# Mutating a minibinder against Haloarcula enoyl-CoA hydratase

The target is enoyl-CoA hydratase from Haloarcula.

Target sequence: MPAIEVGETFTETRTFRPEDVDQFTALSGDDQPRHTEPDGDGRRMVQGLLTASLLTSIGGDLEVLASRMDLQFQRPVYTGETLVCELTVVSADPHTDGGVALVGDVAVRRVNRDDNSGQADTAAPNSADSAPAGTVVLEATVEGLIRE

Starting binder: GPSVAEVVHEDEDGRLVVIATVEGNRITVDRPYELKSPSVWRKFQRLGDLAMIEAVNRLKDELPDVI

Folding the sequences together gives this model.
């Protein structure tokens, strides 16, 4: 019986590869050239919904039935960049029909490591006991119900 | 007012209900009904997923350098 507490954080880390973008292209039909053709640095832009799937991964782990999502796309994401998605619980209140009504604030950050080091699975982020460093690429607020 | 795109759903009474909005770089997906039972939640969650996809597709025309 894990309790969800205000201020608690949940994270998902992912580096999207060209093959991930290709699979999402096939799934979604989003085959615009910016996703299918490498740029001057040999990288491709990751589809916005593919980046947003990190929220879905966290939501699936918490078994949240989302009622509202507010997304703000801030910056592009390219293949090879490592993303950290962090959901912070803003409220967690008992629902009248059972379960927990959750509000979470989400930030997806691109972690700045080596310039094109070729390491998809970054050497584990140094133990940042402070807020994750990095450029925000996506912000979100999620509201939903967690069944208990 | 501001340049806003809306994704709408026709409810059982024939009324148009706004499910998603696109404004600048922001997408909001919201079901206007209060949360009730798990089965109602799942129905509206699926509808919200489809509205999110449509909203993103509209946003891609506005922010081709971002998504």
């Amino acid at each position: 019986m894990p309790a969800i507490e205000v201020g608690e954080t949940f994270t998902e880390t992912r580096t999207f590869r060209p093959e991930d973008v290709d699979q999402f292209t096939a799934l979604s039909g989003d085959d615009q050239p910016r996703h299918t053709e490498p740029d001057g640095d040999g990288r491709r832009m990751v589809q916005g919904l593919l980046t947003a799937s990190l929220l879905t991964s966290i939501g699936g782990d918490l078994e949240v039935l989302a009622s509202r999502m507010d997304l703000q796309f801030q910056r592009p994401v390219y293949t090879g960049e490592t993303l950290v998605c962090e959901l912070t619980v803003v409220s967690a209140d008992p629902h009248t029909d059972g379960g927990v009504a959750l509000v979470g604030d989400v930030a997806v950050r691109r972690v700045n490591r080596d310039d094109n080091s070729g390491q998809a699975d970054t050497a584990a982020p140094n133990s940042a006991d402070s807020a994750p460093a990095g450029t925000v690429v996506l912000e979100a607020t999620v509201e939903g119900l967690i069944r208990e | 007012g501001p340049s806003v795109a809306e994704v709408v759903h026709e409810d059982e009474d024939g009324r148009l209900v706004v499910i998603a909005t696109v404004e600048g770089n922001r997408i909001t997906v919201d079901r206007p009904y209060e949360l009730k039972s798990p089965s109602v939640w799942r129905k509206f969650q699926r509808l919200g997923d489809l509205a999110m996809i449509e909203a993103v597709n509209r946003l891609k025309d506005e922010l081709p350098d971002v998504i």

All structures and changes in binding described here come from computation, not experiment.

## 1. E62->S and V66->F

Together, E62->S and V66->F are expected to make little difference against the starting binder, our first reference. Helix position 62 has no lasting target contact in either form. In the binder's C-terminal loop, V66 rests on target F73 and R75, and the larger ring also reaches Q74 and P76. Other contacts come and go, and the reference stays.

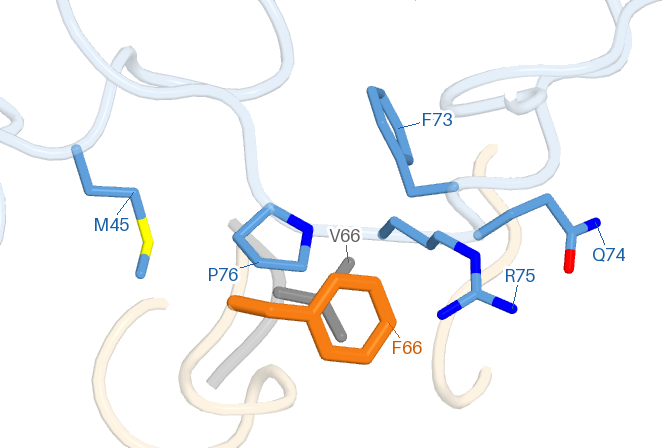
V66->F beside target M45, F73, Q74, R75 and P76, with the old side chain gray, the new one orange and target residues blue. In every panel, a dashed line is a polar contact in that particular model; only those that persist from model to model count as bonds in the text.

## 2. N25->I and I67->E

The loop mutations N25->I and I67->E are expected to hurt badly. Binder N25 hydrogen-bonds to target F73 and Q74, while I67 lies against target G48 and F73. The mutant cannot be placed reliably. Either losing the amide or putting a charge beside an aromatic ring could be responsible.

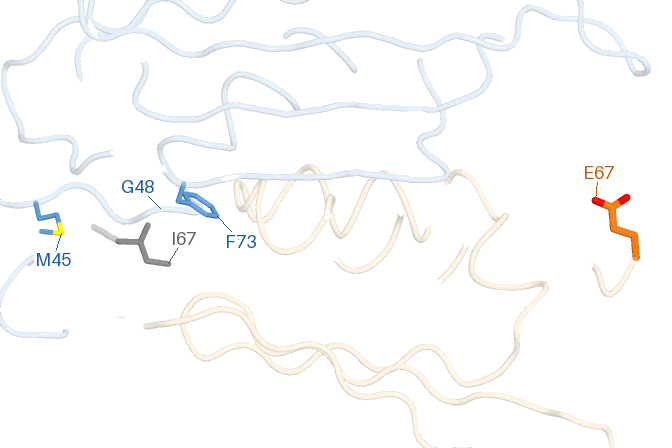
I67->E, overlaid on the reference pose, near target M45, G48 and F73.

## 3. R26->M and R42->F

Combining R26->M with R42->F is also expected to hurt greatly. Binder strand residue R26 forms a salt bridge with target D70 and touches Q72, whereas helix residue R42 has no steady partner. Methionine cannot keep that bridge, but the mutant's pose is uncertain and either mutation may contribute.

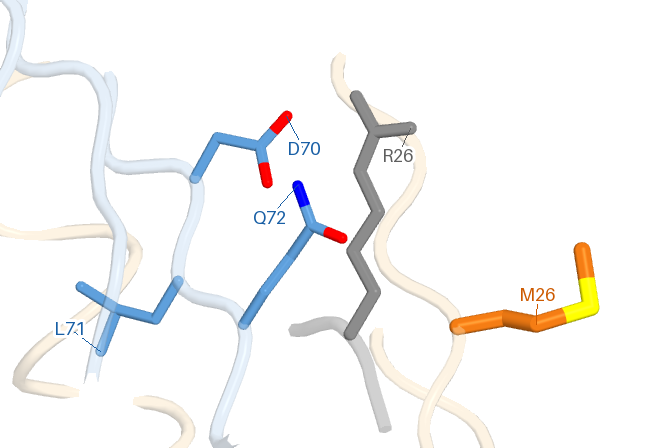
R26->M, overlaid on the reference pose, near target D70, L71 and Q72.

## 4. P64->A

P64->A is expected to be neutral. This binder loop residue hydrogen-bonds to target R34 through its backbone, and alanine does the same, which suggests the proline ring is dispensable. The reference is unchanged.

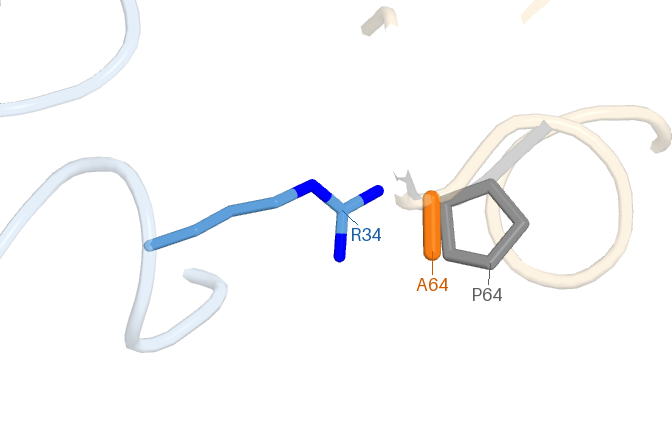
P64->A beside target R34.

## 5. M52->H

On its own, M52->H is expected to hurt. From the binder's helix, M52 leans on target L71. The shorter, more polar histidine probably suits this hydrophobic surface less well, though there is no dependable pose to confirm it.

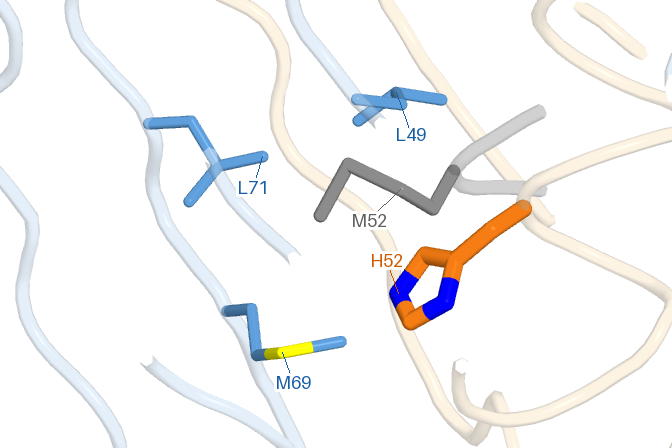
M52->H near target L49, M69 and L71.

## 6. N25->E and V66->N

No real change is expected from N25->E with V66->N, and neither is kept. Binder E25 retains the backbone pairing with target F73 but loses the amide's hydrogen bonds. Binder N66 bonds to the F73 backbone and contacts target F73 through P76. Both positions appear tolerant, although a gain could mask a loss.

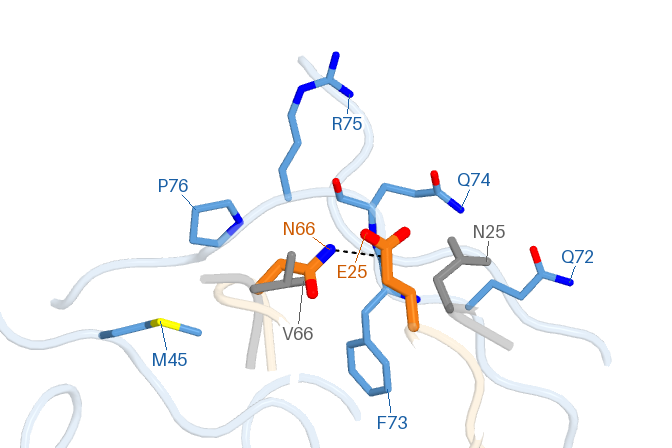
V66->N and N25->E with target M45 and Q72 through P76.

## 7. L35->A and V56->I

L35->A plus V56->I is expected neither to help nor to hurt. Binder strand position 35 makes no sustained contact before or after. In the helix, I56 keeps valine's contact with target L49 and adds F73, but the reference stands.

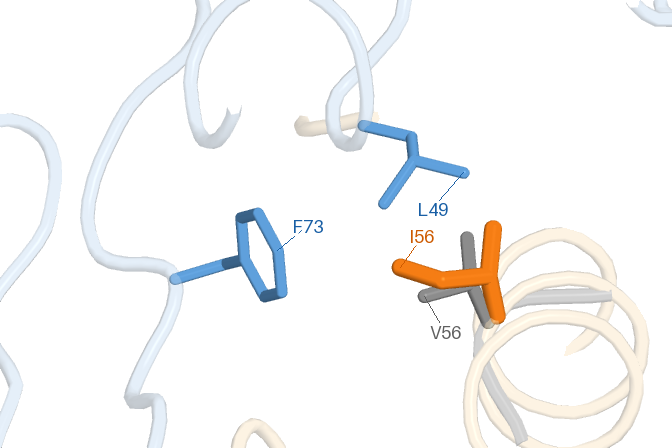
V56->I beside target L49 and F73.

## 8. K60->Y and L63->F

Introducing K60->Y and L63->F is expected to hurt. Binder helix residue K60 forms a salt bridge with target D30 and a hydrogen bond with H35, despite the like charge of R34 nearby. Binder loop residue L63 only grazes target F73. Losing the bridge is a plausible cause, but the mutations are not separated and the new pose is unreliable.

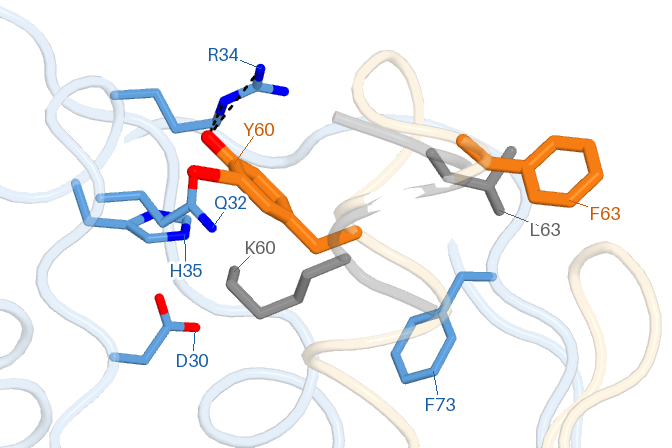
K60->Y and L63->F with target D30, Q32, R34, H35 and F73.

## 9. Q45->R and D49->N

The helix mutations Q45->R and D49->N are expected to help greatly, and this mutant becomes the reference. Direct contacts explain little: binder position 45 merely brushes target L65 in both forms, and 49 has no steady partner. Elsewhere, binder I27 gains packing against target L49 and L71 while some other contacts lapse. Both mutations make the binder more positive, which may suit acidic target residues.

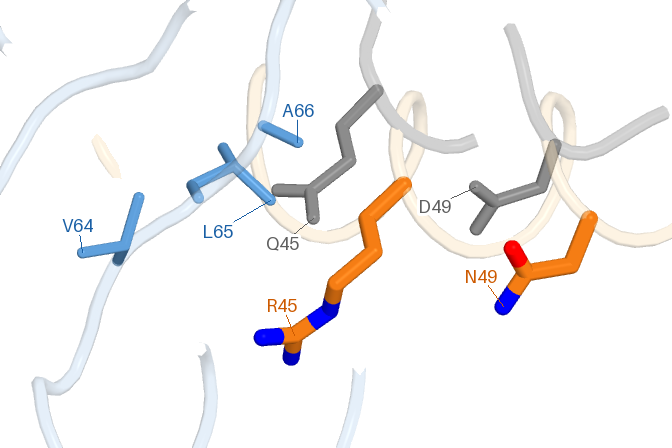
Q45->R and D49->N near target V64, L65 and A66.

## 10. L35->M and N57->L

Against the new reference, L35->M with N57->L is expected to hurt. Binder M35 trades a faint contact with target R147 for packing against S67, G144 and L145. In the binder's helix, N57 hydrogen-bonds to the backbone of target S28, whereas leucine simply touches target D30. Binder K60 also loses its bond to target G29. The lost hydrogen bonds may outweigh the added packing.

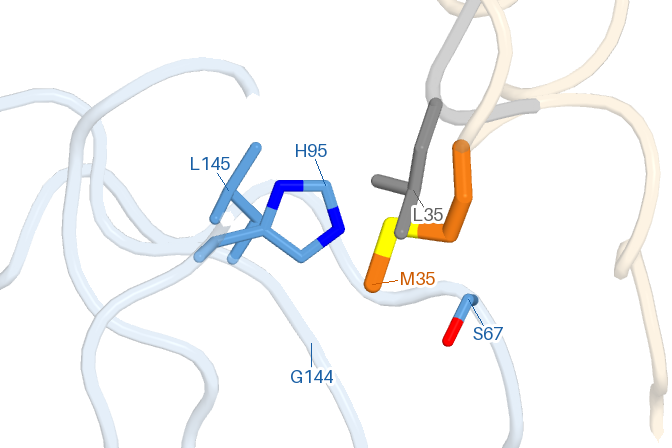
L35->M with target S67, H95, G144 and L145.

## 11. R42->A

The truncation R42->A is expected to hurt. Binder R42 scarcely reaches target L65, and alanine holds no contact. So small a difference does not explain the result, although the lost positive charge might.

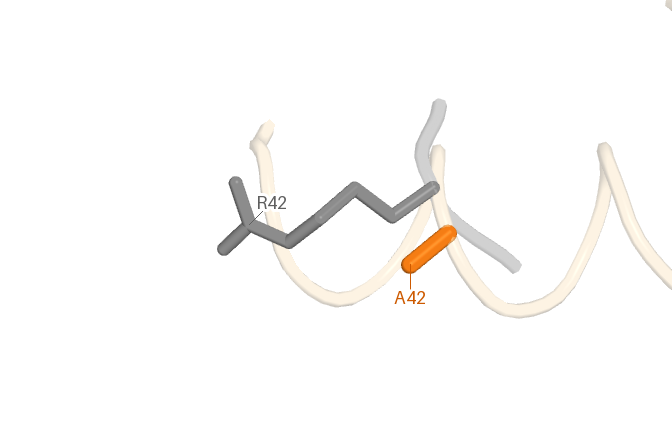
R42->A, with no target residue close enough to draw.

## 12. L35->M and V66->F

Pairing L35->M with V66->F is expected to hurt severely. Binder M35 finds no stable contact this time, while F66 adds target P76. Farther off, binder I27, T28 and R31 lose packing against target L49, D70 and S67, respectively. The binder may be seated less well along that strand, but neither mutation can be singled out.

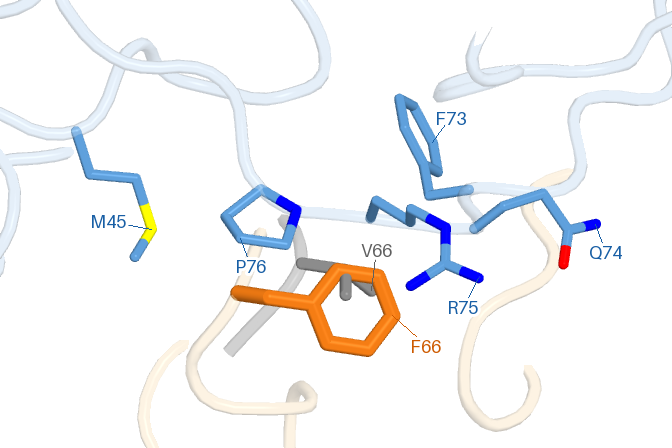
V66->F with target M45 and F73 through P76.

## 13. R26->K and D30->L

R26->K and D30->L together are expected to hurt a great deal. These binder strand residues form salt bridges, R26 with target D70 and D30 with target R68. Lysine keeps its charge but has different reach, and leucine cannot form a bridge. Disrupted charge pairing is a reasonable inference, though no trustworthy pose emerges.

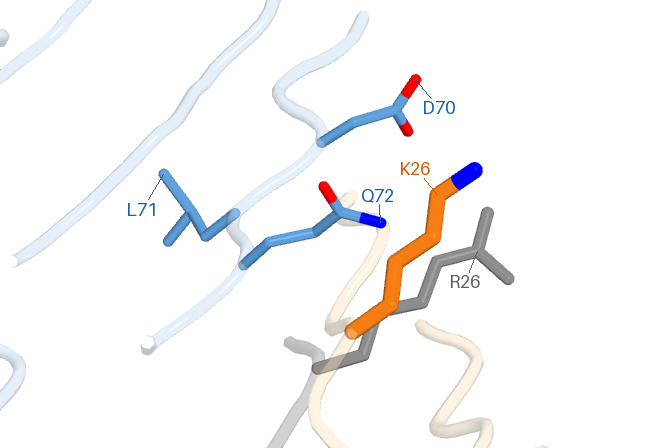
R26->K near target D70, L71 and Q72.

## 14. R31->F and L50->F

R31->F with L50->F is expected to help, and both join the reference. In a binder loop, F31 gives up arginine's hydrogen bond to the backbone of target A66 but keeps the backbone pairing and packing with S67. Helix position 50 shows no persistent contact either way, so the gain is unexplained.

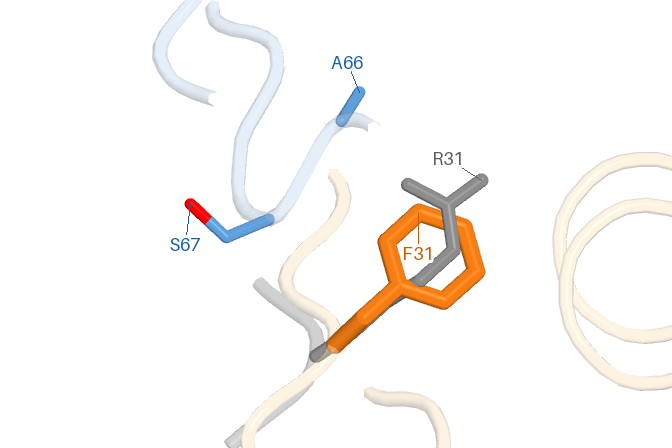
R31->F beside target A66 and S67.

## 15. V66->F

Made alone on this reference, V66->F is expected to help and is carried forward. The ring keeps valine's contacts with target F73, Q74 and R75 and adds P76; aromatic rings often pack well against proline. Binder F31 also gains target A66 and M69, and binder Y33 gains target L65, though some strand packing is lost. Since F66 reaches the same residues in mutants 1 and 12, its benefit seems to depend on the rest of the sequence.

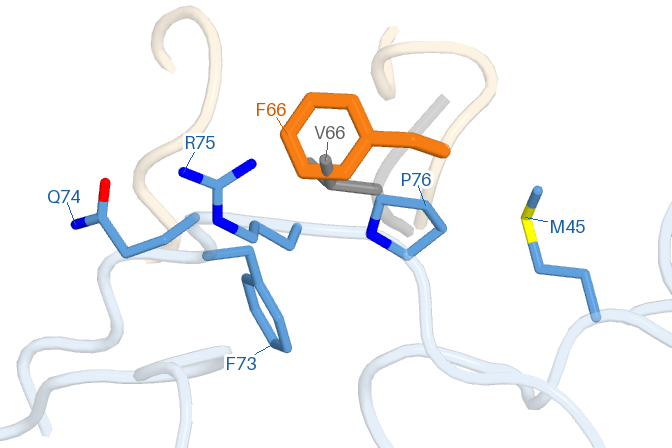
V66->F beside target M45 and F73 through P76.

## 16. N49->L

The single mutation N49->L is expected to hurt sharply. Binder N49 only skims target T56, and leucine has no steady contact. The recently gained packing of binder F31 and Y33 disappears, suggesting an indirect effect on how the binder sits.

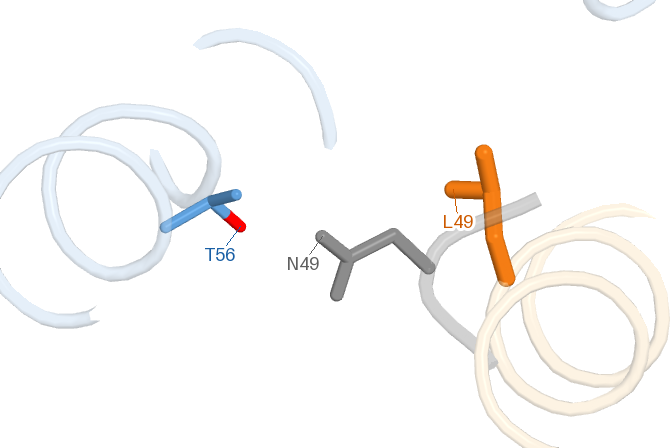
N49->L near target T56.

## 17. R45->M

R45->M is expected to hurt heavily. In the reference, binder R45 lies against the acidic target residue E63. Methionine contacts target M69 instead, and binder F31 and Y33 again lose packing. A positive charge here may help position the helix.

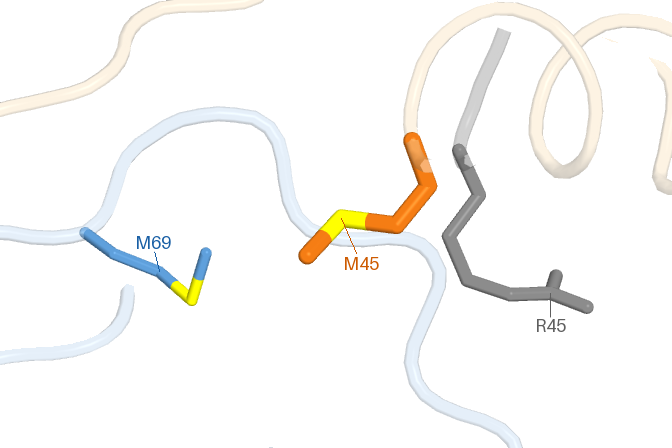
R45->M near target M69, with the old binder overlaid on the new pose.

## What the target wants from a binder

The best design is mutant 15, which carries R31->F, Q45->R, D49->N, L50->F and V66->F and is predicted to bind far better than the start.

Final binder: GPSVAEVVHEDEDGRLVVIATVEGNRITVDFPYELKSPSVWRKFRRLGNFAMIEAVNRLKDELPDFI

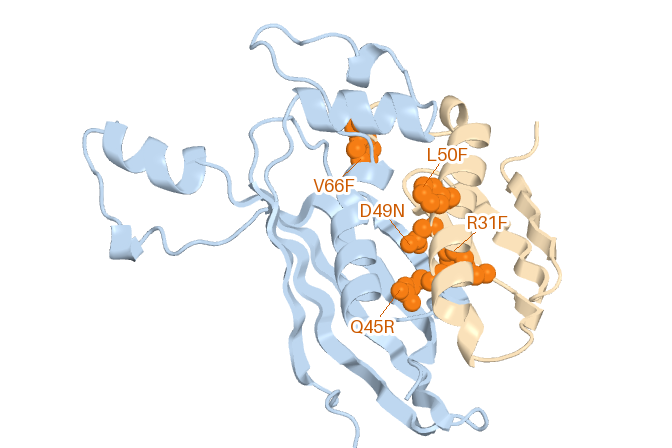
The final complex, with the target pale blue, the binder pale orange and side chains that differ from the start as orange spheres.

The predictions favor a binder that pairs with the target's strand, with backbone hydrogen bonds from binder positions 25, 27, 29 and 31 to target F73, L71, M69 and S67. Complementary charges accompany this pairing: binder R26 faces target D70, and binder D30 faces target R68.

Along the binder's helix, they favor arginines at 42 and 45, both of which meet target E63 in the final model, and asparagine over leucine at 49. Hydrophobic binder residues W41, F50, M52, I53 and V56 cover target L65, L27, M69, F24 and L49, respectively. Polar N57 and K60 engage the target's S28 to Q32 stretch. In the binder's tail, F66 and I67 pack around target F73, and position 64 accepts alanine.

The predictions argue against removing either helix arginine, placing histidine at 52 or placing leucine at 49. Paired mutations also suggest, less certainly, preserving the strand's salt bridges, N57, K60 and a nonpolar residue at 67. Sparse contact is no assurance that a position is free to change, as binder positions 42 and 49 show.